Editing a minibinder against metallopeptidase ImmA

The target is metallopeptidase ImmA from Flavonifractor plautii.

Target sequence: MDTKVIAEAMCRKYETRNPFDLAASLGIIVLHEPLGEILGYYNRCYKQKFIHINEELDGYLATFTCAHEVAHAILHPNLSTPFLRAHTRFSVEKFENEADRFALDFLYDDNELLPFLERTISDAAAYMGVPQRLAKYRMGTISLF

Starting binder sequence: MSEEVERLERELEEAYEALIEALERYPLDSEEVREALYRIHQVRAELREALGLPPYKPAPSRVKVEYRGEVVPFPFPYGFDGYRARR

All structures and binding outcomes here are computed predictions, not measurements.

Round 1. What is the expected binding outcome of G69P in the starting binder, our first template?

Prediction: Probably greatly diminished binding. Gly69 sits in a binder loop and only grazes the target's Ala24. With proline there, the complex cannot be modelled reliably. The loop may need a backbone shape that glycine allows and proline forbids. The template stays as it is.

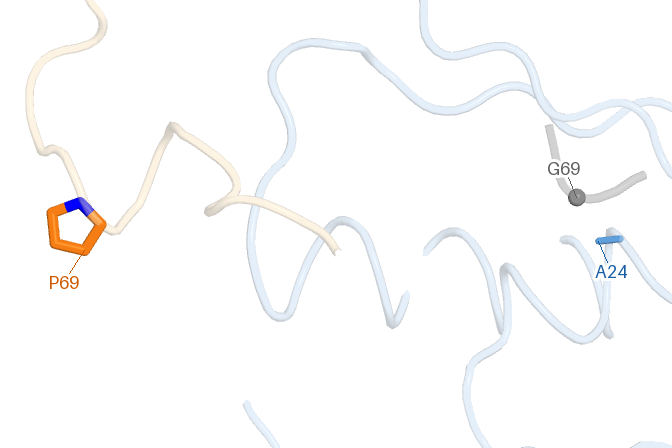
G69P near target Ala24, with the variant laid onto the template's pose, the old residue in gray, the new in orange and the target in blue. Dashes in these pictures mark polar contacts in a single prediction; some don't hold up in repeat predictions, and the text doesn't count them.

Round 2. What happens to affinity for the target when E17R is introduced into the binder?

Prediction: Affinity rises. In the binder's first helix, Glu17 scarcely reaches target Cys45, whereas Arg17 rests against target Tyr46. Arginine's long side chain and flat charged tip suit an aromatic neighbor, which may explain the gain. E17R joins the template.

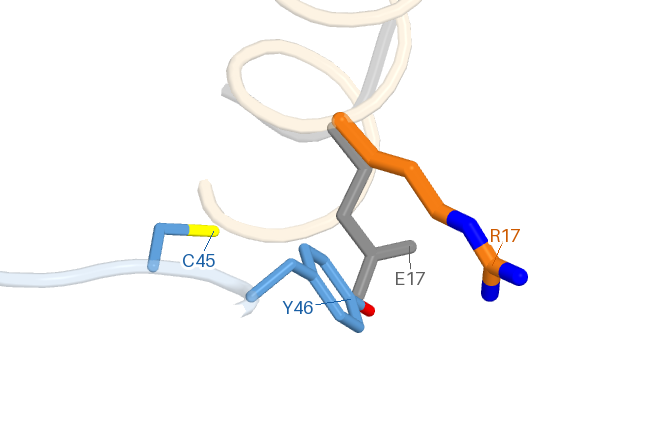
E17R beside target Cys45 and Tyr46.

Round 3. Does Y56F hurt binding?

Prediction: Yes, it hurts binding badly. The binder's loop residue Tyr56 lies against target Pro34 and Leu35, while Phe56 keeps only Pro34. A new hydrogen bond from binder Arg62 to the backbone of target Glu55 does not compensate. The edit removes just a hydroxyl, so that group may help seat the ring. The template keeps tyrosine.

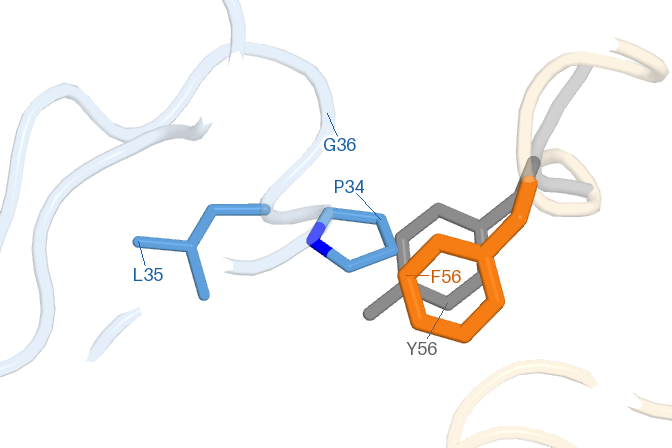
Y56F with target Pro34, Leu35 and Gly36.

Round 4. Is the variant with R48N, L53K and K64S worse at binding the target than the template?

Prediction: Yes, it is far worse. In the template, Arg48 of the second helix forms a salt bridge with target Glu37 and leans on target Phe83. The binder's loop residue Leu53 meets target His87, and its strand residue Lys64 lies against target His32, backbone bonded to backbone. The variant finds no convincing placement, so the loss cannot be traced to one edit. All are dropped.

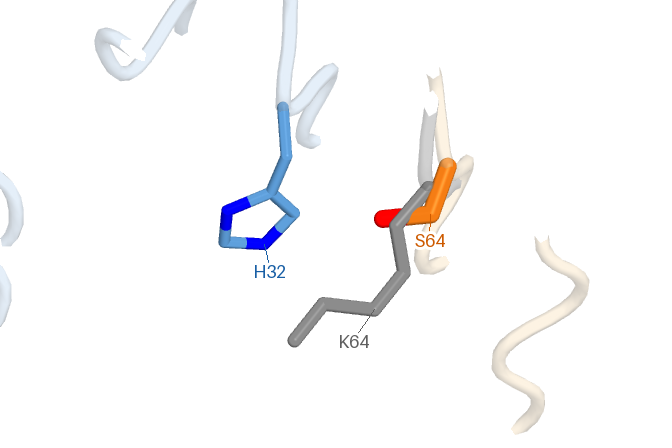
K64S next to target His32.

Round 5. Are L37M and Y56N tolerated without loss of affinity?

Prediction: No, much affinity is lost. Leu37, in the binder's second helix, only brushes target Leu31, while binder Tyr56 covers target Pro34 and Leu35. No dependable complex emerges for the variant. Losing the aromatic ring is a plausible cause, given the sensitivity seen in round 3, but methionine may contribute. Neither edit is kept.

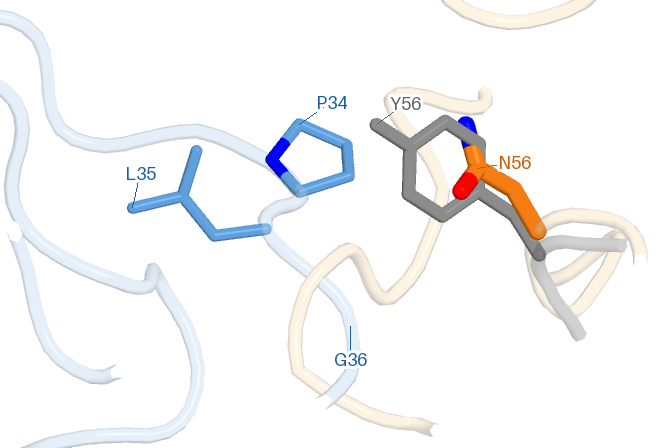
Y56N laid onto the template's pose, near target Pro34, Leu35 and Gly36.

Round 6. Compared with the template, does the version with E49A and V65L have improved binding?

Prediction: Yes, binding improves. Position 49, in the binder's second helix, has no lasting target contact before or after. On the binder's first strand, Leu65 meets target Leu31 as valine did, and its longer side chain may fit that hydrophobic spot better. Binder Arg44 also trades a hydrogen bond to target His52 for one to the backbone of target Pro34. The edits' effects cannot be separated, and both enter the template.

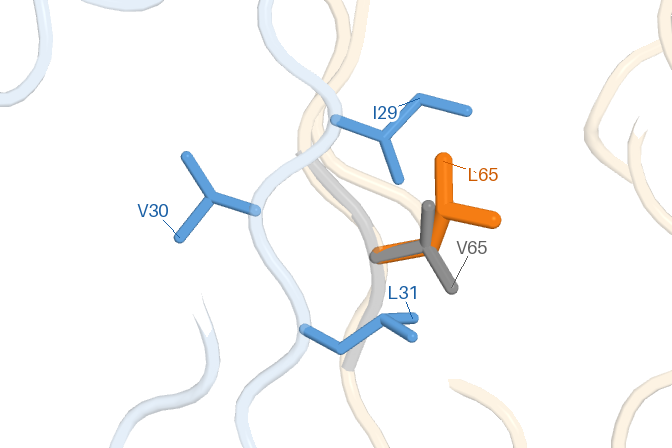
V65L alongside target Ile29, Val30 and Leu31.

Round 7. What is the expected binding outcome of K57Y, S61N and R62Y together?

Prediction: Probably diminished binding. The binder's loop residue Lys57 forms a salt bridge with target Glu56, while its strand residue Ser61 and the backbone of its Arg62 hydrogen-bond to target Glu55. Tyr57 and Asn61 make no steady contact, and Tyr62 just skims target His32 and Pro34. Binder His41 also loses its hydrogen bond to target Glu33, and binder Arg44 and Phe80 let go of target Pro34. These losses may outweigh a new hydrogen bond from binder Tyr16 to target His52. The template is unchanged.

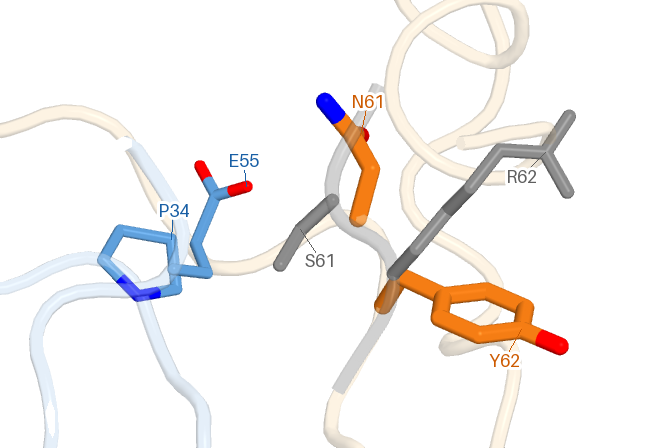
R62Y and S61N with target Pro34 and Glu55.

Round 8. What happens to affinity when V63I is introduced?

Prediction: Affinity falls sharply. Val63, on the binder's first strand, sits against target Glu33. Isoleucine adds only one carbon, yet the binder can no longer be placed with confidence. Space may be tight where the binder and target strands meet. Valine stays.

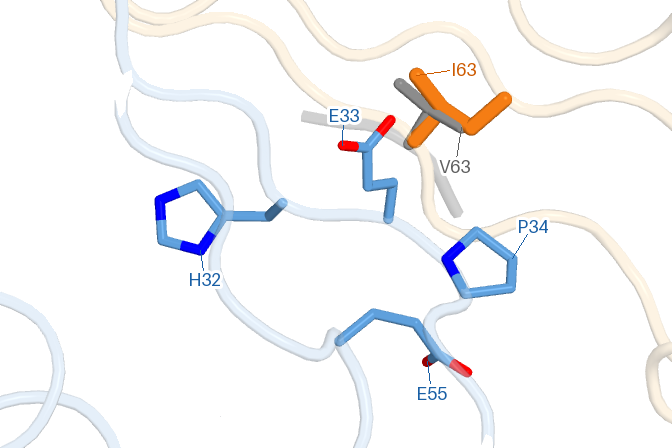
V63I among target His32, Glu33, Pro34 and Glu55.

Round 9. Do R44L and P54S hurt binding?

Prediction: Yes, they hurt it severely. From the binder's second helix, Arg44 forms a salt bridge with target Glu33, hydrogen-bonds to the backbone of target Pro34 and touches target Phe83. The binder's loop residue Pro54 has no persistent contact. The variant yields no reliable complex. Leucine cannot supply arginine's polar bonds, making it the likelier cause, though serine could also loosen the loop. Both edits are discarded.

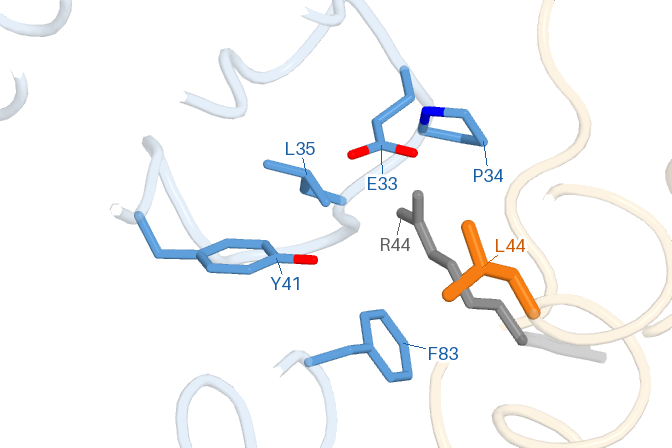
R44L with target Glu33, Pro34, Tyr41 and Phe83.

Round 10. Is the variant with R44H and P60K worse at binding than the template?

Prediction: Yes, it is much worse. Binder His44 still touches target Phe83 and hydrogen-bonds to target Glu33, but lacks the salt bridge and the bond to target Pro34. Histidine, shorter and mostly neutral, seems a poor substitute. In the binder's loop, Lys60 loses proline's faint contact with target Glu55, and nearby Lys57 loses its salt bridge. New contacts, including binder Leu65 against target Ile29, do not rescue the pair, so the template stands.

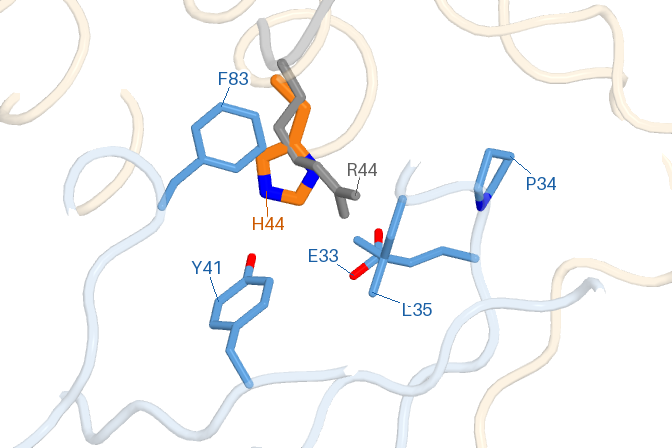
R44H with target Glu33, Pro34, Tyr41 and Phe83.

Round 11. Are R44L, L53R and P60F tolerated without loss of affinity?

Prediction: No, the loss is large. Binder Leu44 retains target Phe83 but neither Glu33 nor Pro34. Binder Arg53 exchanges leucine's packing against target His87 for a hydrogen bond to that residue's backbone and a salt bridge with target Glu37. Binder Phe60 finds no steady partner, and its neighbors Lys57 and Ser61 lose their polar bonds. Hydrophobic contact alone appears insufficient at position 44, although the other edits may share the blame. None is retained.

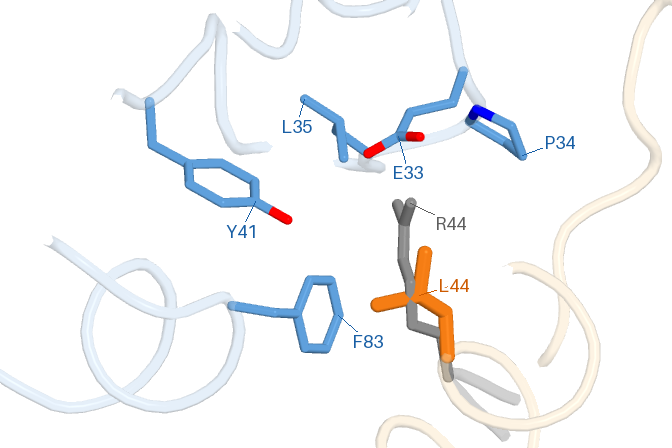
R44L near target Glu33, Pro34, Leu35 and Phe83.

Round 12. Compared with the template, does the version with R48Y and L51F have improved binding?

Prediction: No, binding declines steeply. Both edits lie in the binder's second helix. Tyr48 stays against target Phe83 and hydrogen-bonds to the backbone of target Gly36, but gives up the salt bridge with target Glu37. Phe51 keeps leucine's contact with target Leu84 and adds target Thr88. Other contacts form too, while binder His41, Lys57 and Ser61 lose their bonds to target glutamates. The bulky rings may shift the binder at the expense of its polar contacts. The template is kept.

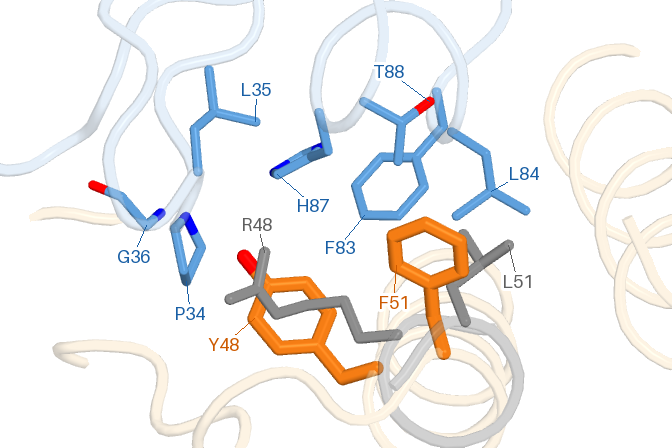
R48Y and L51F with target Gly36, Phe83, Leu84 and Thr88.

Round 13. What is the expected binding outcome of K64Y, Y67R and F80M?

Prediction: Probably much weaker binding. Along the template's first strand, Lys64 pairs with target His32 and Tyr67 lies on target Ile29, while its loop residue Phe80 meets target Pro34. The variant has no trustworthy bound arrangement. A charge beside hydrophobic Ile29 could be costly, but no edit is isolated, and none goes forward.

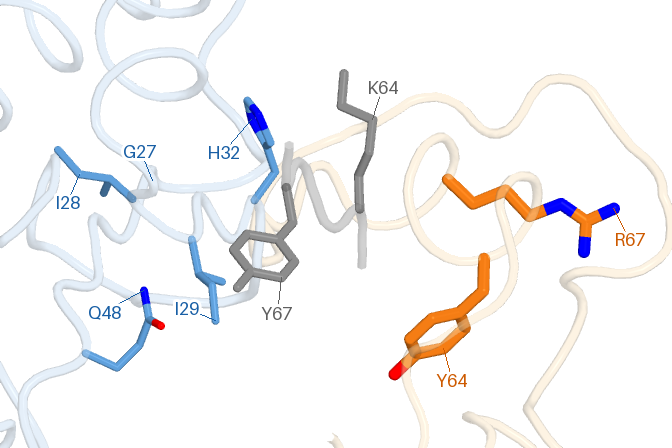
Y67R and K64Y laid onto the template's pose, near target Ile29, His32 and Gln48.

Round 14. What happens to affinity when S61A and V63F are introduced?

Prediction: Affinity drops a long way. On the binder's first strand, Ala61 exchanges serine's hydrogen bond to target Glu55 for contact with target Pro34. Phe63 keeps target Glu33 and also reaches Pro34. Binder Tyr16 gains a hydrogen bond, but binder His41, Arg44 and Arg62 lose theirs to target Glu33, Pro34 and Glu55, respectively. Together with round 8, this suggests that extra bulk at position 63 disturbs the fit. The edits are set aside.

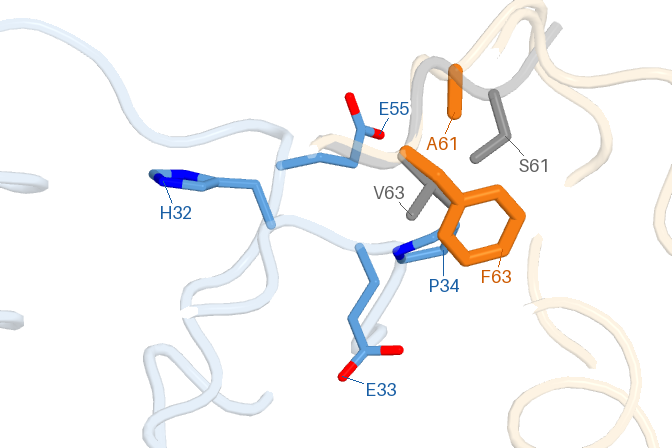
V63F and S61A with target His32, Glu33, Pro34 and Glu55.

Round 15. Does Y56F hurt binding now that the template carries E49A and V65L?

Prediction: Yes, it again hurts badly. This time binder Phe56 keeps target Pro34 and Leu35 and adds Gly36 and His87. However, the salt bridges from binder Arg48 to target Glu37 and from binder Lys57 to target Glu56 disappear. Phenylalanine fares poorly with either narrower or broader packing, so the hydroxyl may matter for how the loop sits. Tyrosine remains.

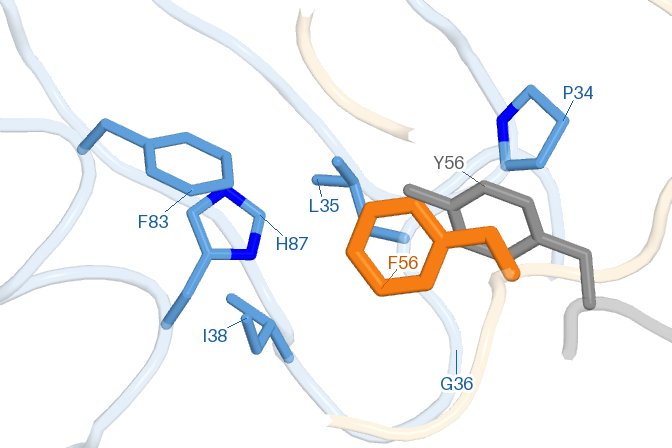
Y56F with target Pro34, Leu35, Gly36 and His87.

Round 16. Is the variant with K64Y and E66F worse at binding than the template?

Prediction: Yes, it is worse by a wide margin. The binder's strand residues Lys64 and Glu66 pair through their backbones with target His32 and Val30, respectively. Glu66 also rests against both and hydrogen-bonds to His32. With the edits, the binder's position becomes uncertain. Neighboring large rings might crowd the pairing, and phenylalanine has no polar group to offer histidine. The template does not change.

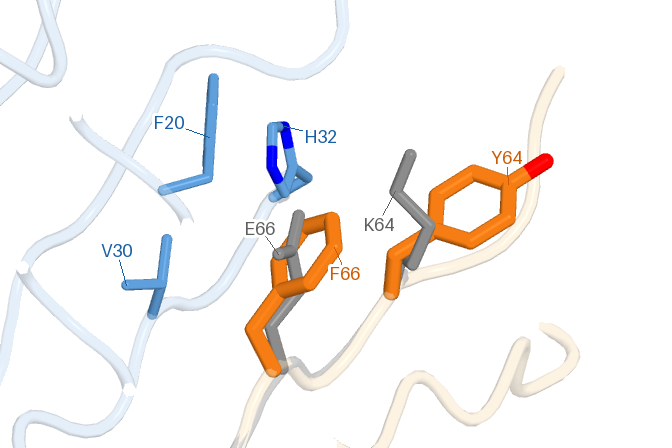
E66F and K64Y with target Phe20, Val30 and His32.

Round 17. Are Y26H, K57Y and P75E tolerated without loss of affinity?

Prediction: Yes, and affinity even improves. Binder positions 26, in a loop, and 75, in the second strand, have no steady target contact before or after. Binder Tyr57 gives up lysine's salt bridge with target Glu56 and settles against target Pro34, joined by binder Pro58. Binder Tyr56 now touches Glu56 and hydrogen-bonds to it. This new loop arrangement may outweigh the lost bonds from binder Ser61 and Arg62 to target Glu55 and the lost contact of binder Phe80 with target Pro34. K57Y is also part of the weaker variant in round 7, so it cannot take the credit alone. All three edits are kept.

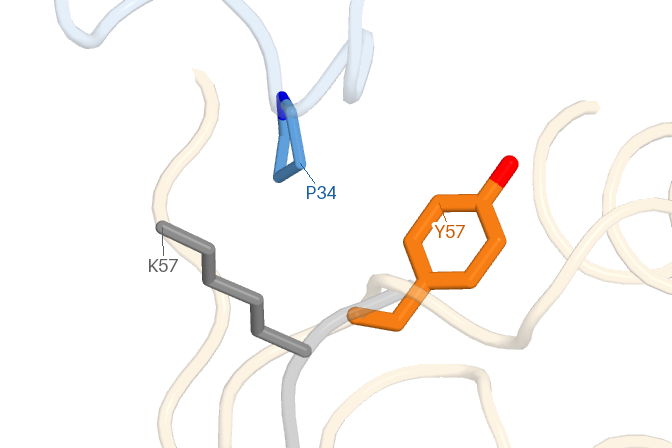
K57Y beside target Pro34, with the previous binder laid onto the new pose.

The best design comes from round 17 and carries E17R, Y26H, E49A, K57Y, V65L and P75E. It is predicted to bind far better than the starting binder, and its interface is modelled with confidence.

Final binder sequence: MSEEVERLERELEEAYRALIEALERHPLDSEEVREALYRIHQVRAELRAALGLPPYYPAPSRVKLEYRGEVVPFEFPYGFDGYRARR

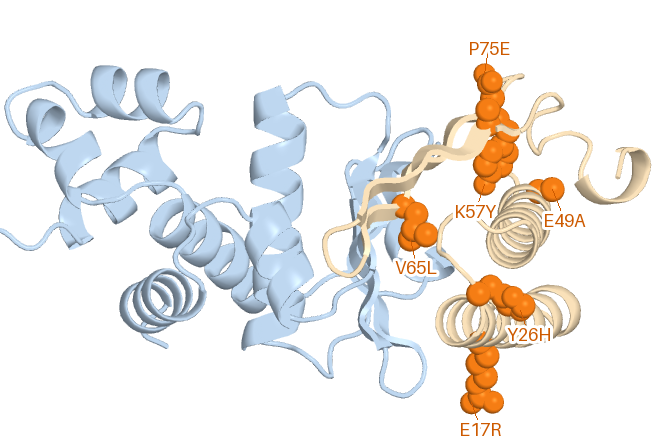
The whole final complex, with the target in pale blue, the binder in pale orange and side chains that differ from the start as orange spheres.

What does this target want from a binder? The predictions favor a strand that pairs with the target's Val30 and His32 through binder Glu66 and Lys64. Along it they favor compact Val63, a hydrophobic side chain such as Leu65 against target Leu31, and Tyr67 against target Ile29. In the second helix they favor long, positive side chains, with Arg44 reaching target Glu33 and Phe83 and Arg48 reaching target Glu37 or, in the final design, His87. These arginines are only ever replaced alongside other edits, so their importance is inferred.

The predictions also favor arginine at binder position 17 and tyrosine at 56, both tested by single edits, and the best loop sets Tyr56, Tyr57 and Pro58 against target Pro34. Hydrophobic contacts that no round edits complete the modelled interface, including binder Tyr16 and Ile20 on target Cys45 and Phe50, and binder Leu47 and Leu51 on target Phe83 and Leu84, respectively.

The predictions disfavor proline at binder position 69, side chains larger than valine at 63, and removal of the hydroxyl at 56. They also disfavor the combinations that replace Arg44 or Arg48 or put aromatic rings at 64 and 66. Added packing is no assurance of better predicted binding, especially when the binder's polar bonds to target Glu33 or Glu37 are lost with it.